# A nanobody against ribosomal protein uL29

A glutamate on one helix of the target lies beneath a stretch of the nanobody's CDR3 loop, offering a polar tip for hydrogen bonding and a short carbon stem for packing. The target is large ribosomal subunit protein uL29 from an Armatimonadota bacterium. All structures here are modelled, and every effect on binding is a prediction drawn from them.

Target sequence: MSNKSIRALREKSDVELEQALQSAREALYRHRSDQALRRLEDPNAISKRRKEIARILTLQRERQLAKEQS

Starting nanobody: QVQLVESGGGLVQAGGSLRLSCAASGRTSSTYYMAWFRQAPGKEREFVAAVDSYGNTYYADSVKGRFTISRDNAKNTVFLQMNSLKPEDTAVYYCAASFSVLGPRSLEDYDYWGQGTQVTVSS

Predicted starting complex, target first:
Amino acid sequence: MSNKSIRALREKSDVELEQALQSAREALYRHRSDQALRRLEDPNAISKRRKEIARILTLQRERQLAKEQS
Amino acid sequence: QVQLVESGGGLVQAGGSLRLSCAASGRTSSTYYMAWFRQAPGKEREFVAAVDSYGNTYYADSVKGRFTISRDNAKNTVFLQMNSLKPEDTAVYYCAASFSVLGPRSLEDYDYWGQGTQVTVSS
């Protein structure tokens, strides 16, 4: 994952982050279903979505803590 | 697997307009970004515009106000309306799609690419 991609994630609004989180969770579910049916073409797809979800959750937590401290 | 086919390229005079289309087929329901990139001879492929599955749009500074990206999720098609074309817009335009929710501007985040369509803007 590039530094530009990480910066772009941090530039998302709270609404955009929630949209991204929901989309990443839906994609993860579909990738797992595809893997079970032996239709998953990218062997790293599940790992990629899990990392993306984790980064979004961390960023949301950081923003929540910042709001509580202000 | 997602397959992308671009159309709508051609030769146009400066000041003119073109509309590019990109038809997606295959397992398209999980794609988050669809985007246009372009590559001029001797240059690196560069970001032009993107749209996410919620309709949020993103543009390179060089095309803001002149280009409009739109997406028809029912038809799995993305469009690039290019107005006020300039000779520096001359390039091969590539459609791209990604499952990733990471930044729309980086080439490395896009999983699927079309073969490209030539746009030539004469002075």

Numbering is sequential along each chain, rather than by an antibody scheme. The glutamate is target E52, approached by binder S100, V101 and L102. Each trial is compared with the reference, the best design so far, and replacements are always in the binder.

## The CDR3 and CDR1 contacts

The S106Q variant, altered in CDR3, is predicted to bind worse. The serine hydrogen-bonds to target S2, whereas the longer glutamine only grazes target K12 and E16, with the nanobody in a different pose.

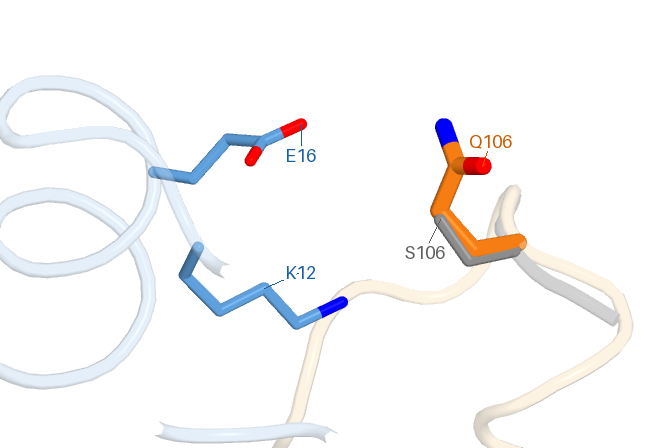
S106Q near target K12 and E16, with the old binder laid onto the new pose; in the close-ups, old side chains are gray, new ones orange and target residues blue. Throughout, dashed lines are the polar contacts of just the one model drawn; some don't hold up in repeat predictions, and the text doesn't count them.

When it comes to Y32M in CDR1 with L102W in CDR3, predicted binding gets far worse. Y32 packs against target A20 and S23, and L102 against target M1, S5 and E52, but the variant cannot be placed reliably. Either the lost aromatic ring or the bulky tryptophan could be responsible.

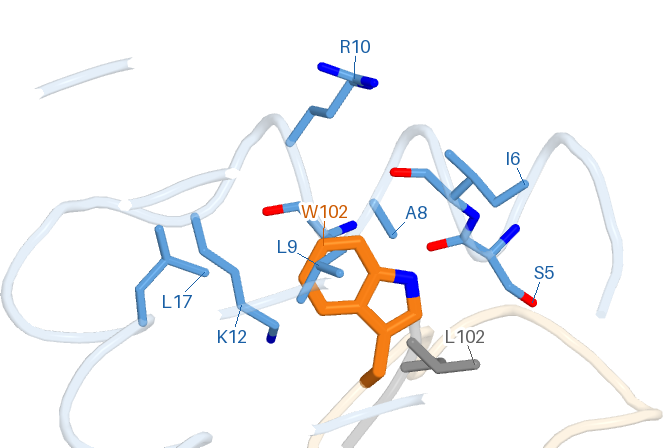
L102W near target S5, A8, L9 and K12, with the variant laid onto the earlier pose.

As a result of S100H in CDR3, computed affinity decreases. The serine donates a hydrogen bond to target E52, and with histidine the pose becomes uncertain. A ring may be too large to fit where the hydroxyl sits.

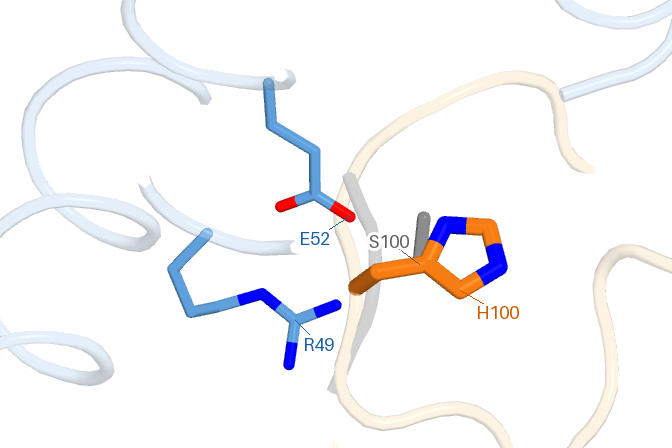
S100H with target R49 and E52.

The S29N variant, in CDR1, shows essentially unchanged predicted binding and is not retained. The serine's backbone hydrogen-bonds to target R30, while asparagine only brushes that residue, so this bond appears dispensable.

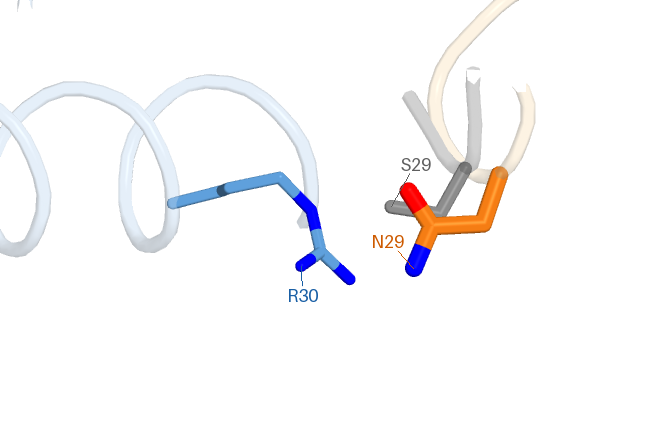
S29N with target R30.

The L102K variant is expected to bind far worse. The leucine's packing against target M1, S5 and E52 gives way to an unresolved pose. Although lysine might pair with E52, burying a long, charged side chain here probably costs more than it returns.

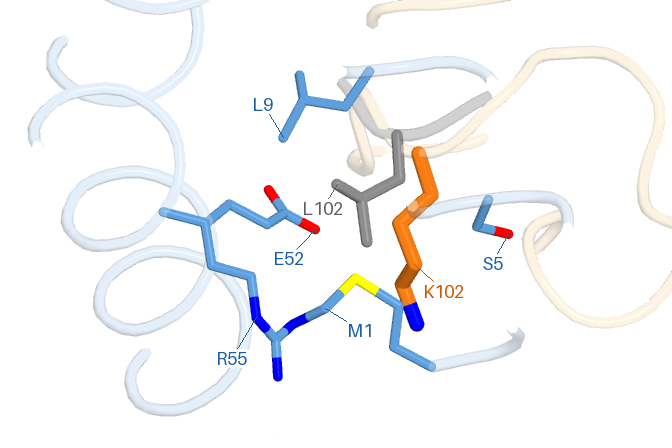
L102K near target M1, S5, L9, E52 and R55, with the variant laid onto the earlier pose.

With L102K and D111N together in CDR3, modelled binding again gets far worse. Asparagine removes a negative charge close to target D42, but no dependable pose emerges. Any relief of that repulsion does not compensate for the lysine.

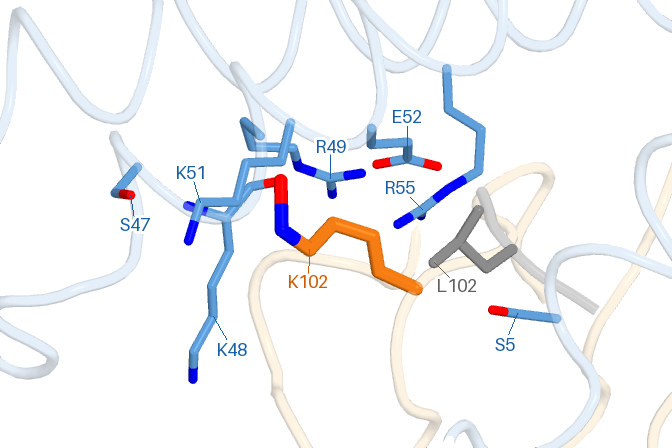
L102K with target S5, K48, R49, E52 and R55.

## CDR2 and the helical face

As a result of Y54W in CDR2, predicted affinity increases, and the variant becomes the reference. Tyrosine packs against target Q19. Tryptophan keeps that contact, extends it to Q22, and hydrogen-bonds to S23 and the backbone of Q19. Its broad ring and polar NH seem well suited to this polar stretch of helix.

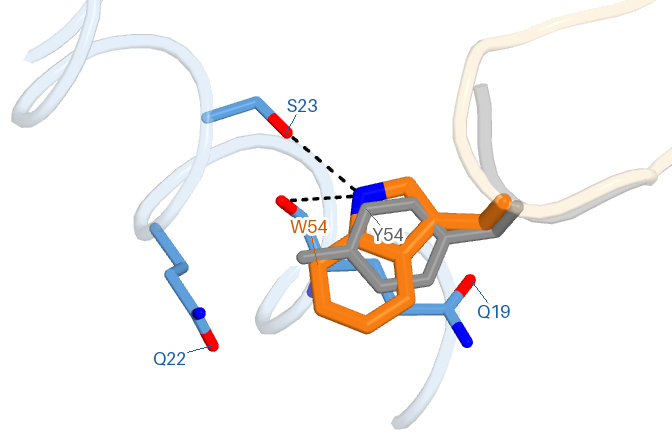
Y54W with target Q19, Q22 and S23.

## The middle of CDR3

The L102A variant shows improved predicted binding and is carried forward with W54. In the reference, leucine packs against target S5, L9 and E52; alanine keeps S5 and L9, while the backbone of binder V101 gains a hydrogen bond to target K12. The smaller side chain plausibly lets the loop settle closer.

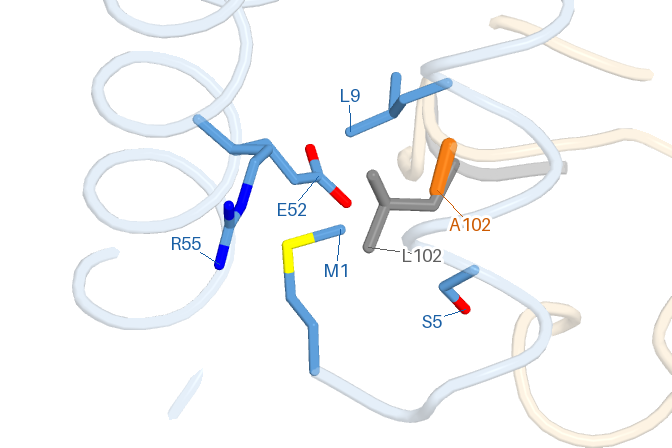
L102A with target M1, S5, L9, E52 and R55.

The variant combining V101P and A102S is predicted to bind far worse. V101 packs against target A20, A24 and E52 besides bonding to K12, and A102 rests on S5 and L9, but the new pair yields no trustworthy pose. Proline constrains the backbone and serine puts a hydroxyl beside L9; their effects cannot be separated.

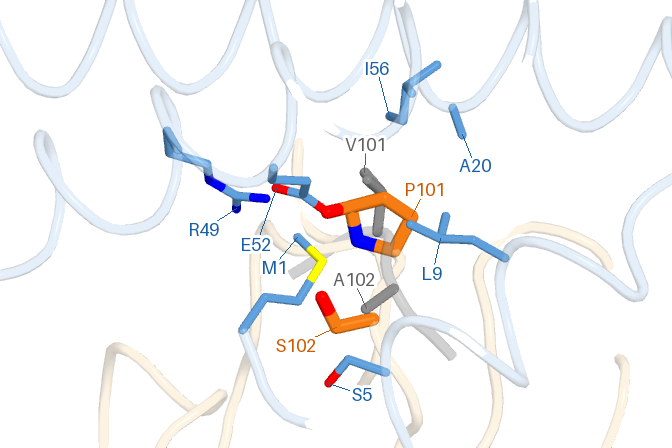
V101P and A102S with target S5, L9, A20, E52 and I56.

## The edges of the interface

When it comes to R27V in CDR1 with S106Q in CDR3, computed binding gets better, and both join the reference. R27 forms a salt bridge with target D34 but also lies against the like-charged R39; valine makes no persistent contact. S106 by now only skims target K4, whereas glutamine packs against it. New backbone hydrogen bonds link binder V2 to target E41 and binder V101 to target E52.

Relief of repulsion may contribute, but neither replacement can be credited alone. S106Q was unfavorable in the starting design, where it displaced a serine bonded to target S2, so its effect may depend on context.

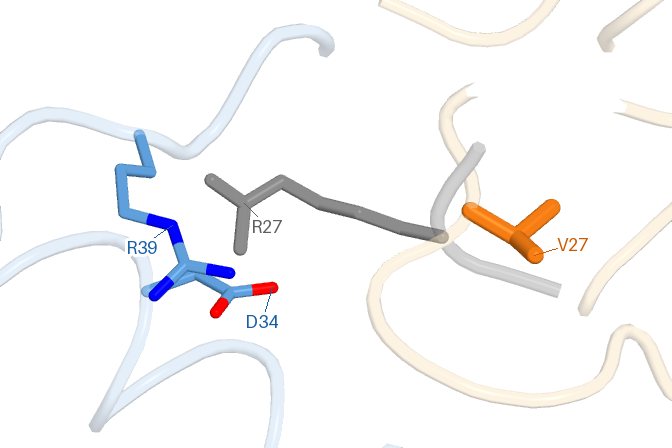
R27V with target D34 and R39.

As a result of S53G in CDR2 and D109H in CDR3, predicted affinity decreases. Glycine gives up a faint contact with target S23, while histidine preserves the aspartate's hydrogen bond to target S5 and adds packing there. Binder V2 loses its bond to target E41. The local contacts explain little, and either a looser CDR2 or the lost negative charge could matter.

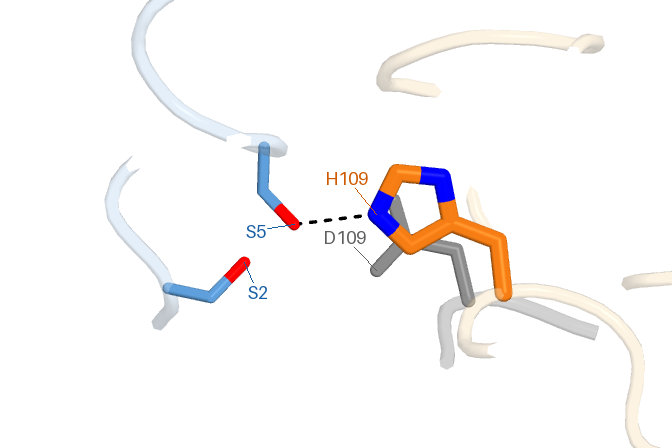
D109H with target S2 and S5.

## CDR1 and its neighbors

The Y33K variant, in CDR1, shows greatly reduced predicted binding. Tyrosine hydrogen-bonds to target K12, and with lysine the model settles on no clear pose. Exchanging that partner for another positive charge probably introduces repulsion.

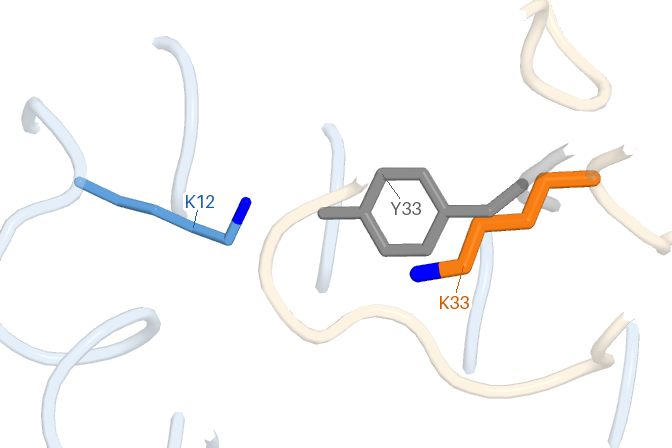
Y33K with target K12.

The variant carrying Y33P and, in CDR3, E108P is expected to bind far worse. P33 loses the bond to target K12, while P108 packs against target K4, where the glutamate had no lasting contact. The pose shifts, bringing binder T31, W54 and F99 onto target A27, A20 and A45, respectively, but separating binder V2 from E41, Y32 from S23 and W54 from Q22. This is consistent with Y33 anchoring the pose, though P108 may share responsibility.

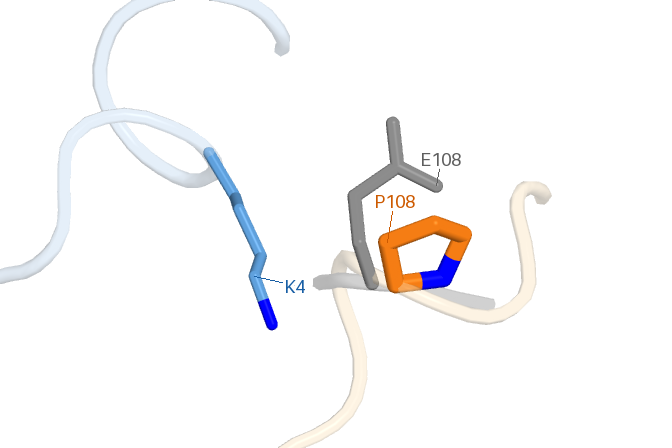
E108P with target K4, with the old binder laid onto the new pose.

With S29A in CDR1, modelled binding gets far worse. The serine now packs against target R30, and alanine loses that contact. In the shifted pose, binder T31 engages target A27, R30 and R49, while Y32 leaves target S23, Y33 its bond to K12, and W54 its bond to the Q19 backbone. Since asparagine was tolerated in the starting design, a polar side chain may help hold this loop, although the contacts do not establish why.

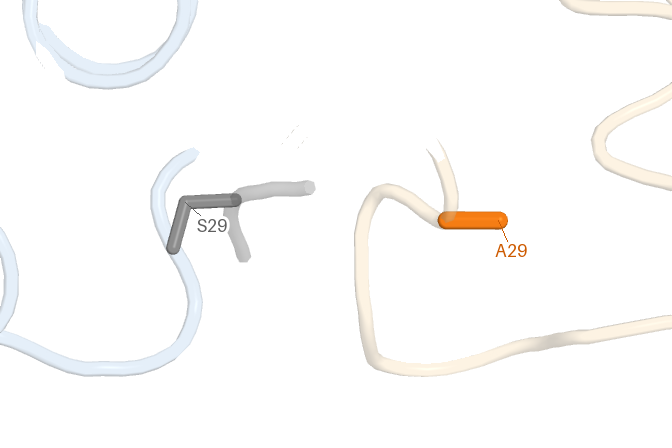
S29A, with the old binder laid onto the new pose and no target residue close enough to be drawn.

## CDR3 against the N-terminal helix

As a result of A102P, computed affinity decreases. Alanine packs against target S5 and L9, whereas proline packs against S5 and E52 and bonds to K12 through its backbone. Binder S100 gains a hydrogen bond to target R49, but V101 loses its backbone bond to E52. The rigid ring apparently reshapes the loop unfavorably.

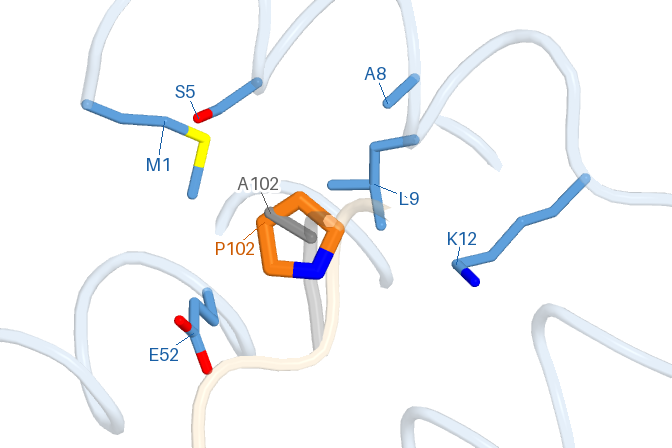
A102P with target S5, A8, L9, K12 and E52.

The A102G variant shows reduced predicted binding. Without the methyl group, packing against target S5 and L9 fades to glancing contacts, and binder V101 loses its backbone bond to target K12. Glycine probably fills too little space and leaves the loop too mobile.

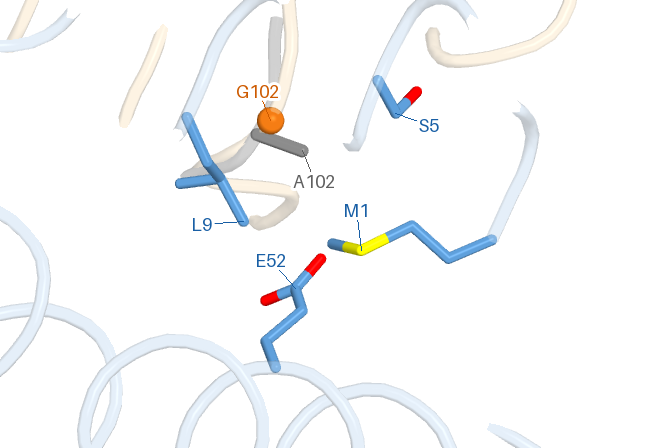
A102G with target M1, S5, L9 and E52.

## What the target asks of a binder

The best design overall carries R27V, Y54W, L102A and S106Q. It is predicted to bind far better than the starting nanobody, with a confidently modelled interface.

Final nanobody: QVQLVESGGGLVQAGGSLRLSCAASGVTSSTYYMAWFRQAPGKEREFVAAVDSWGNTYYADSVKGRFTISRDNAKNTVFLQMNSLKPEDTAVYYCAASFSVAGPRQLEDYDYWGQGTQVTVSS

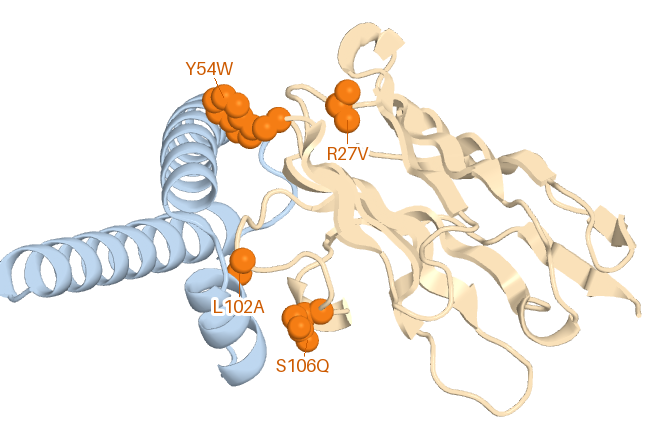
The final complex, with the target pale blue, the binder pale orange and side chains that differ from the start shown as orange spheres.

The predictions favor a compact CDR3 segment: serine at 100 bonding to target E52, valine at 101 packing against A20 and A24 with its backbone bonded to K12 and E52, and alanine at 102 against S5 and L9. Around it, they favor tryptophan at 54 along target Q19, Q22 and S23, tyrosine at 33 facing K12, and a small polar residue at 29 beside R30. V27 and Q106 are supported only as a pair.

The models argue against histidine at 100, lysine at 33 or 102, proline or glycine at 102, and alanine at 29. Above all, they disfavor replacements that gain a local contact while disturbing the hydrogen bonds to target K12 and E52.